Reading a minibinder interface through its mutations

The starting design was an 84-residue minibinder that laid its β-strands and loops against the helices and strands of its target, a DUF3887 domain-containing protein from Saprospirales. All structures and changes in binding described here were computed, not measured.

Target sequence: MKALISLGLLFLIASPRAMSQKTPDELIRDFFALYEENKPAEAIDLLYSTNSEEWLEQIQDNINQVKSKFQDLQQIVGTYYGHEKLNDADLGSCFKTIIYLVKYDRQPIRFIFQYYKPQKDWRLYGFSYDDNILDDHEELLKQKLVE

Starting binder sequence: MLTVESEDRPRGRRTFDVVIEEDGVTHELFPTRFERDGRTVVAAFYFRFDPRTGRFAFRNYRPSVDARTDEEVVELAEEIARAQ

A model of the two together, with the target as the first chain:
């Protein structure tokens, strides 16, 4: 007769309520999980879902344009191969900027996520992506060479 | 070169598609003007693409309360594009 070790199993079960009070890192993880499932439009919807329904209704046309452009990104930079968190910075306890390097077949792309917590829940404040990380990295090295 | 298209949307929103092509670089903005808490608000998303280098960017911009007319919305879009 097999007996279960109850203490170890309790730590393996994730709480469903965590989804409504997720941290920025957890929200970004869920974004990339959808992206890895080849669901870029759903990933964008998840990203903006932390905002109120009233706000989303007012900017839905803008969100639809982001989804269209984001779906095309891999045609420009190649197949997605993963991501790496580069750094984050807090402004007090209620604002966080998080930078990721996203790996594509032809080049890396910088993703920047900004989150704001006016009360208990984190809301997406800003989202951007560009290929400027390569220029910034080269400039940092040049500055170190002249010091 | 500047191309502007706009459309009235339900609940008093007006959407814009502003395309600025300069020196082979395309800047595209999607402003939306709407009313919030008795104020005129403009939210915009920005895309830039340079086919010569493959360089690109996406930004979302915070709402502005300064742009009330269609002309003012387009001026805001041009200012955003110049800042890139």

The binder's Phe45, Phe47, Phe56 and Phe58 covered a largely nonpolar target surface that included Tyr48, Val66, Leu73, Ile76 and Phe127. Phe58, in the fifth strand, also paired its backbone with the target's Tyr129. Around them, binder arginines met the target's Glu57, Asp61, Asp130 and Asp131.

The first mutant combined three mutations in the third strand: Glu28 to Arg, Phe30 to Met and Glu35 to Trp. Glu28 had formed a salt bridge with the target's Lys69, Phe30 had rested on Gln65 and Lys69, and Glu35 had grazed Gln58. The predicted result was a loss in binding relative to the starting design. No reliable pose emerged. Arg28 may have repelled Lys69, but its effect was not isolated.

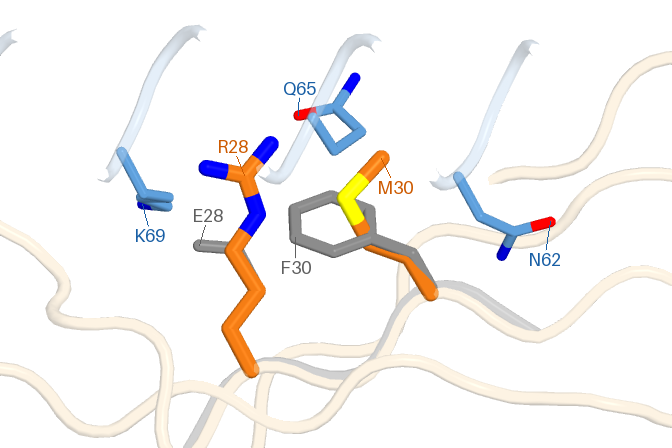
Phe30 to Met and Glu28 to Arg, overlaid on the earlier pose near Asn62, Gln65 and Lys69, with old side chains gray, new ones orange and target residues blue. The close-ups each come from a single predicted structure, whose polar contacts are dashed; the discussion ignores those that don't recur across predictions.

Next came Phe34 to Trp, Arg36 to Tyr and Phe45 to Arg. Phe34 had lain against the target's Trp55 and Gln58, which Arg36 only brushed, and Phe45 against Tyr48, Asn62 and Val66. Together they gave a far worse predicted binder, with no dependable pose. Burying a charge beside Val66 could have been costly, although the other mutations may have contributed.

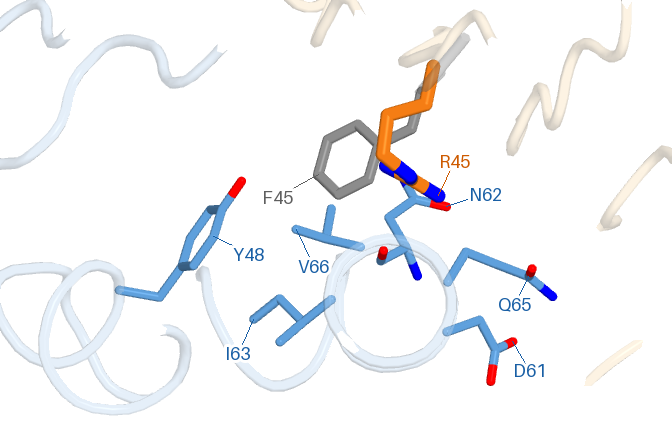
Phe45 to Arg, with the target's Tyr48, Asn62 and Val66.

Arg59 to His altered a fifth-strand residue that formed a salt bridge with the target's Asp130. In a word, the prediction was neutral. Histidine leaned on Ser128 instead, suggesting that the bridge was dispensable.

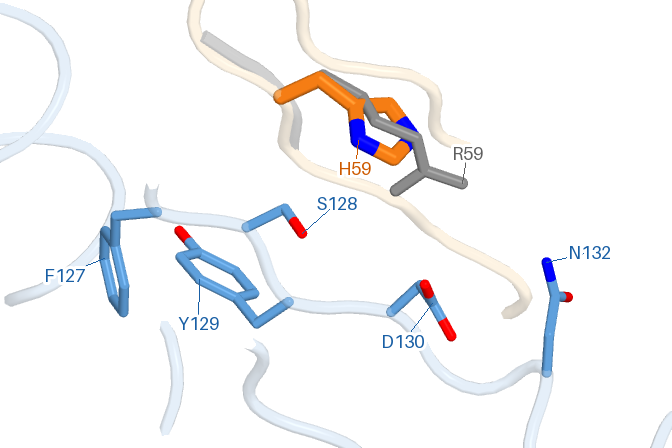
Arg59 to His, with the target's Ser128 and Asp130.

The binder was then changed by Phe45 to His, at the fourth-strand contact with the target's Tyr48, Asn62 and Val66. No net effect on modelled binding followed. Histidine still touched Asn62 and Val66 and hydrogen-bonded to Tyr48 and Asn62, while the binder's Asn60 lost its bond to Tyr48. A polar ring apparently suited this partly polar site about equally well.

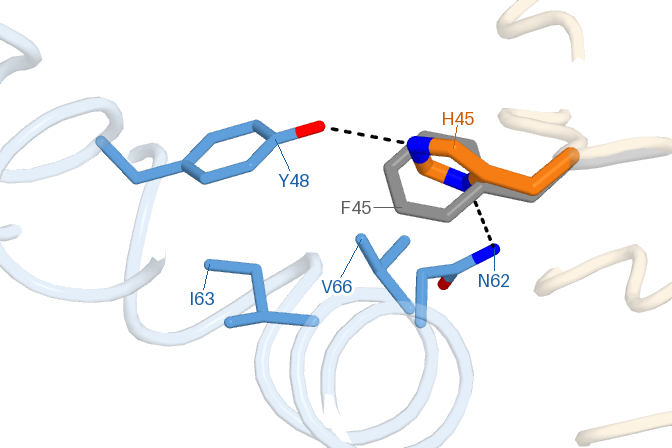
Phe45 to His, with the target's Tyr48, Asn62 and Val66.

Asn60 to Tyr replaced a fifth-strand residue that hydrogen-bonded to the target's Tyr48 and the backbone of Phe127. Predicted binding stayed put. Tyrosine merely skimmed Trp55, Tyr125 and Phe127, and the binder's Phe56 gained a contact with Asp131. Asparagine's bonds seemed to have contributed little.

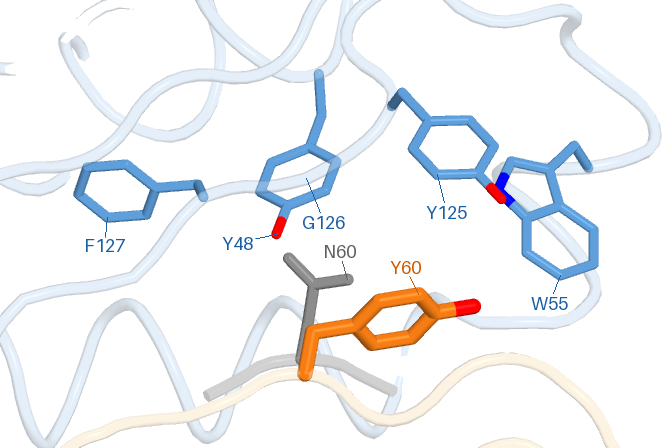
Asn60 to Tyr, with the target's Tyr48, Trp55, Tyr125 and Phe127.

Another mutant joined Arg9 to Tyr, Ala44 to Phe and Phe47 to Leu. Arg9 had paired with the target's Asp61, Ala44 had scarcely reached Asn62, and Phe47 had covered Val66 and Lys69. The computed result was a large loss in binding relative to the best design so far, still the original. The complex could not be modelled with confidence. A lost charge pair, added bulk or reduced packing might each have been responsible.

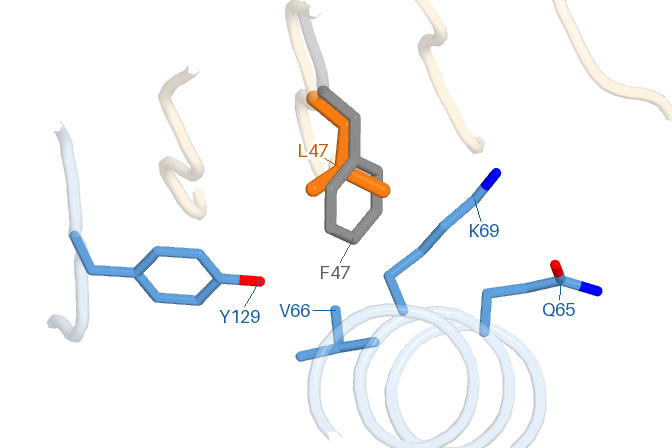
Phe47 to Leu, with the target's Gln65, Val66 and Lys69.

Thr32 to Gln lengthened a third-strand side chain that hydrogen-bonded to the target's Asn62. It brought no appreciable change in predicted binding. Glutamine lay against Asn62 and reached the backbone of Gln58, plausibly trading one hydrogen bond for another.

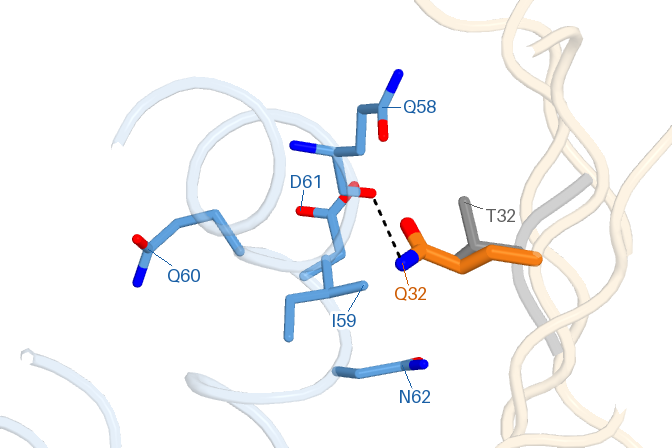
Thr32 to Gln, with the target's Gln58 and Asn62.

Phe30 to Gln removed the ring resting on the target's Gln65 and Lys69, at a position whose backbone bonded to Asn62. The computed effect was best summed up as neutral. Glutamine kept the Asn62 bond and the Gln65 contact, and the binder's Phe47 now touched Gln65 too. An aromatic ring appeared unnecessary here.

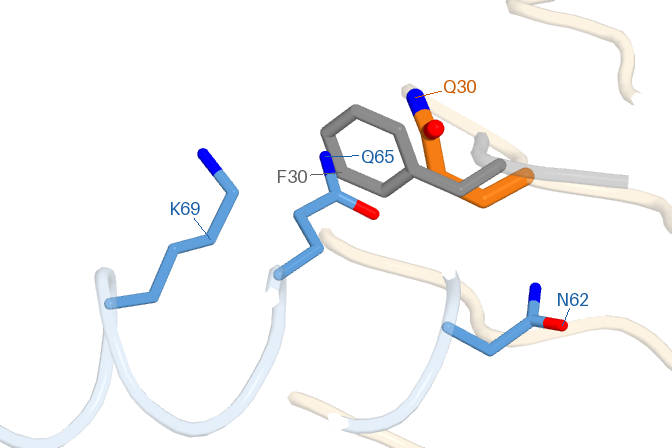
Phe30 to Gln, with the target's Asn62, Gln65 and Lys69.

Phe49 to Tyr added a hydroxyl to a fourth-strand ring that touched the target's Ile76. This had no net effect on predicted binding. Tyrosine made no lasting contact with the target, so the original contact was probably peripheral.

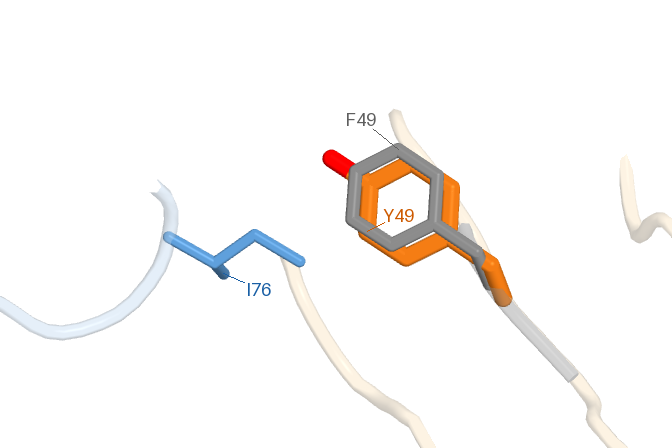
Phe49 to Tyr, with the target's Ile76.

Glu28 to Gln took the charge from the binder's side of the salt bridge with the target's Lys69. Modelled binding held level. Glutamine hydrogen-bonded to the same lysine, and a neutral acceptor seemed to suffice.

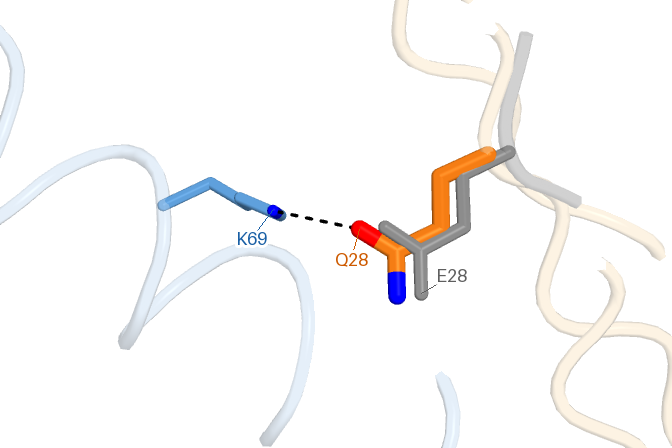
Glu28 to Gln, with the target's Lys69.

Phe30 to Met, at the contact with the target's Gln65 and Lys69, was then examined alone. The prediction was parity with the best design so far. Methionine preserved the Gln65 contact and the backbone bond to Asn62. The first mutant's loss therefore probably involved Arg28, Trp35 or both.

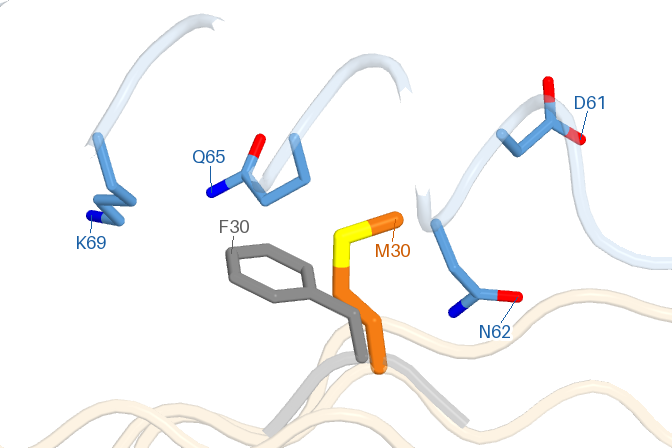
Phe30 to Met, with the target's Asn62, Gln65 and Lys69.

Phe34 to Leu, Phe56 to Pro and Pro63 to Val were made together. Phe34 and the loop residue Pro63 had both touched the target's Trp55, while Phe56, in another loop, had contacted Leu73, Ile76, Val77, Ile109 and Tyr129. The mutant was predicted to be a much worse binder and had no trustworthy pose. With two patches altered at once, the cause could not be assigned.

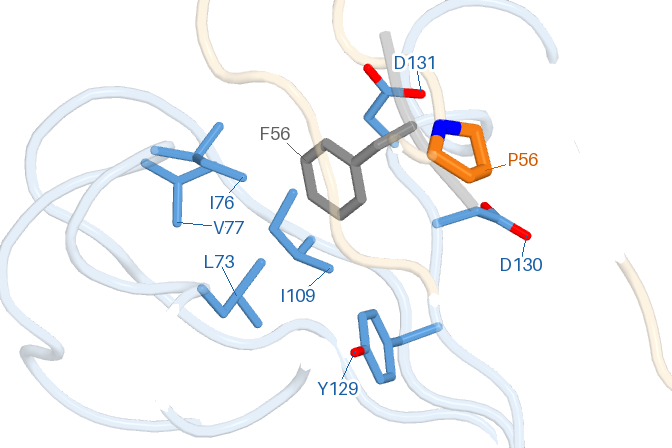
Phe56 to Pro, overlaid on the earlier pose near the target's Leu73, Ile76, Val77 and Ile109.

Arg11 to Lys changed a loop residue that lay against the target's Glu57 and formed a salt bridge with it. The predicted verdict was neutral. Lysine lost the packing but kept the bridge, so either positive side chain appeared to serve.

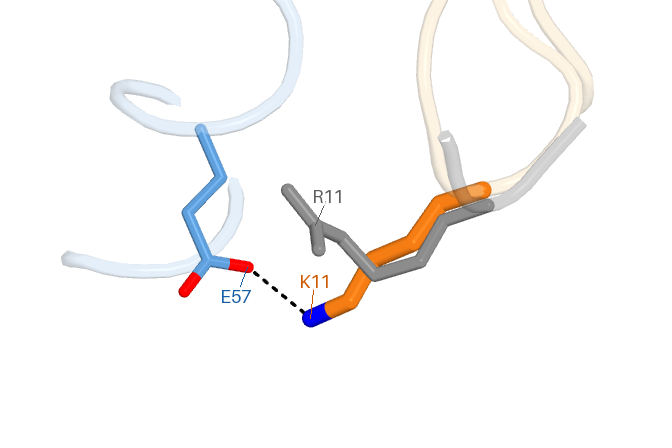
Arg11 to Lys, with the target's Glu57.

Asn60 to Gln added one methylene to the side chain bonded to the target's Tyr48 and Phe127. What followed was an enhancement of predicted binding, and this became the best design so far. Glutamine both hydrogen-bonded to Tyr48 and lay against it, reached the backbone of Tyr125, and paired its own backbone with Phe127. The longer amide probably let the two proteins' strands pair more fully, which neither asparagine nor tyrosine had achieved.

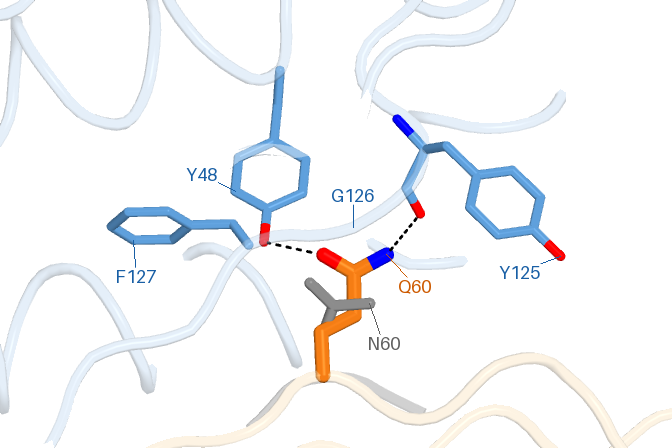
Asn60 to Gln, with the target's Tyr48, Tyr125 and Phe127.

With Gln60 carried forward, Phe30 to Val was tried where the ring now rested on the target's Gln65 and the backbone bonded to Asn62. Predicted binding went down. Valine retained both interactions, so the contacts did not explain the loss. Its short, branched side chain perhaps covered Gln65 less well than phenylalanine, glutamine or methionine.

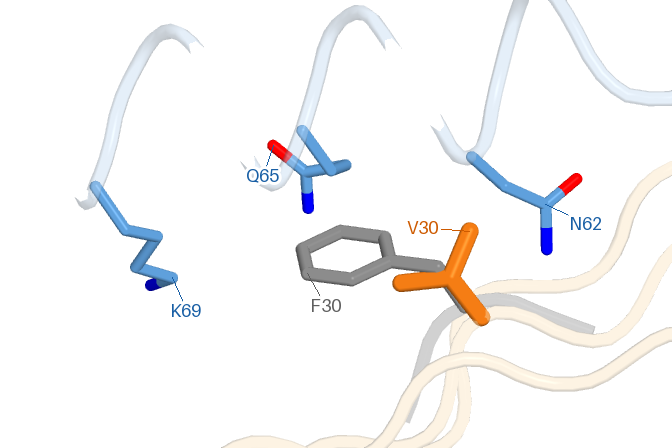
Phe30 to Val, with the target's Asn62, Gln65 and Lys69.

Ala57 to Pro altered a fifth-strand residue in only glancing contact with the target's Tyr129 and Asp130. The result was a large loss in predicted binding relative to the best design so far. Proline pressed on Asp130, but the binder's Gln60 lost its bonds to the backbones of Tyr125 and Phe127. Proline lacks an amide hydrogen and restricts the backbone, so it probably distorted the pairing strand.

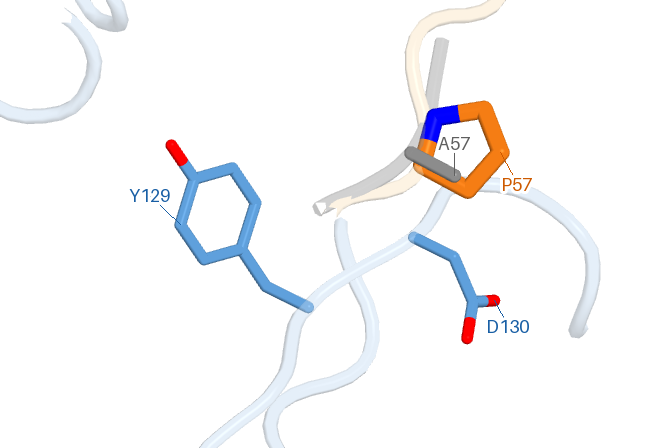
Ala57 to Pro, with the target's Tyr129 and Asp130.

Phe56 to Pro was then made alone in the Gln60 design. There Phe56 touched the target's Leu73, Ile76, Val77, Ile109 and Tyr129 and shared a backbone hydrogen bond with Asp131. The mutation gave a far better predicted binder, which became the best design so far. Proline kept all four aliphatic contacts but gave up Tyr129 and the Asp131 bond. The binder's Arg48 gained a salt bridge with Asp131, and Gln60 released Tyr125 while staying paired with Phe127. A compact, rigid ring may have settled this loop against the nonpolar patch. The earlier loss with Pro56 thus likely reflected its companion mutations or the absence of Gln60.

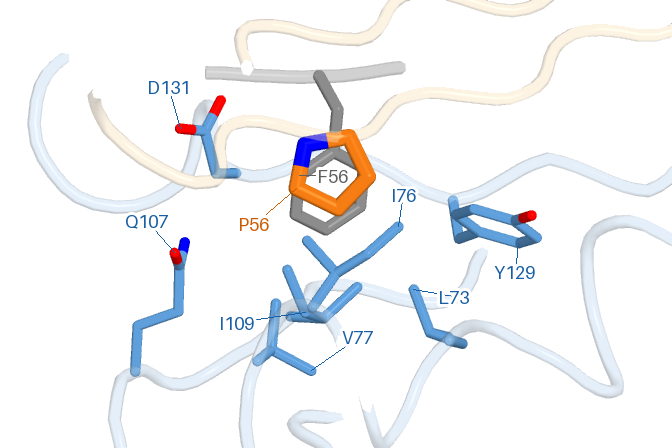
Phe56 to Pro, with the target's Leu73, Ile76, Val77, Ile109, Tyr129 and Asp131.

Thr15 to Val, Pro31 to Leu and Ser64 to Thr were added to that design. Thr15, in the second strand, had touched the target's Asp61; Pro31, in the third, had brushed Asn62; and the loop residue Ser64 had made no persistent contact. In a word, predicted binding was better, and all three were kept. Their contacts were essentially unchanged and did not explain the gain. Valine and leucine may have steadied the binder's strands, but no mutation could be credited individually.

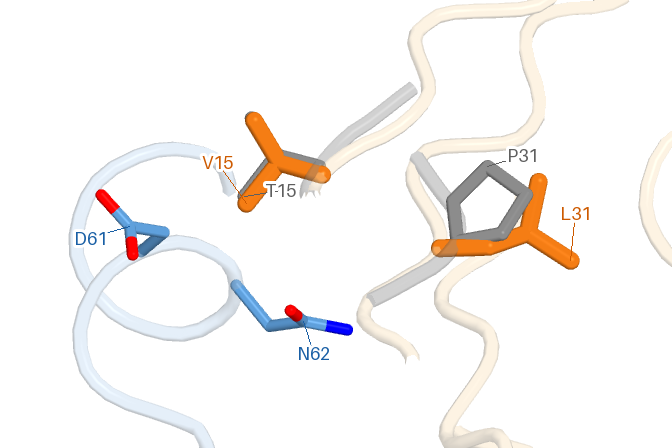
Thr15 to Val and Pro31 to Leu, with the target's Asp61 and Asn62.

This mutant was the best design overall, carrying Val15, Leu31, Pro56, Gln60 and Thr64. It was predicted to bind far better than the starting design, with a confidently modelled interface.

Final binder sequence: MLTVESEDRPRGRRVFDVVIEEDGVTHELFLTRFERDGRTVVAAFYFRFDPRTGRPAFRQYRPTVDARTDEEVVELAEEIARAQ

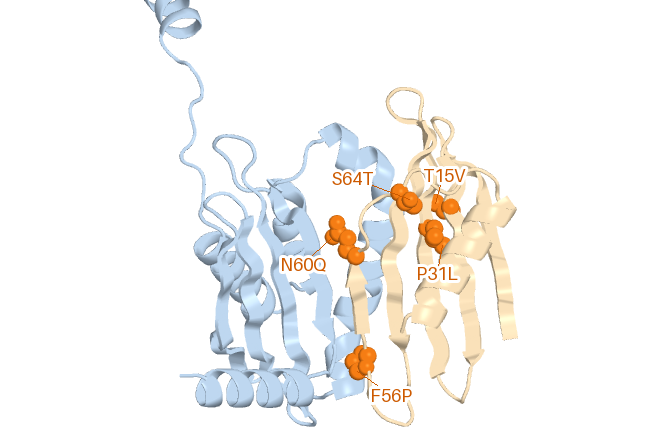
The final complex, with the target pale blue, the binder pale orange and side chains that differ from the start as orange spheres.

The predictions favored a binder whose fifth strand paired with the target's Phe127 and Tyr129, with glutamine at position 60 reaching Tyr48 and a compact proline at 56 against Leu73, Ile76, Val77 and Ile109. The binder's Phe45, Phe47 and Phe58 surrounded the target's Val66, and Phe34 and Pro63 covered Trp55. Of these, only position 45 was varied alone, and it accepted histidine. Binder position 30 tolerated long side chains, polar or nonpolar, beside Gln65. Arginines complemented the target's Asp61 and Asp131, while the salt bridges from binder positions 28 and 59 appeared replaceable.

The predictions argued against proline at binder position 57, within the pairing strand, and against valine at 30. Less certainly, because the evidence came from combined mutations, they discouraged arginine at 28 or 45 and changing both Trp55 contacts at once.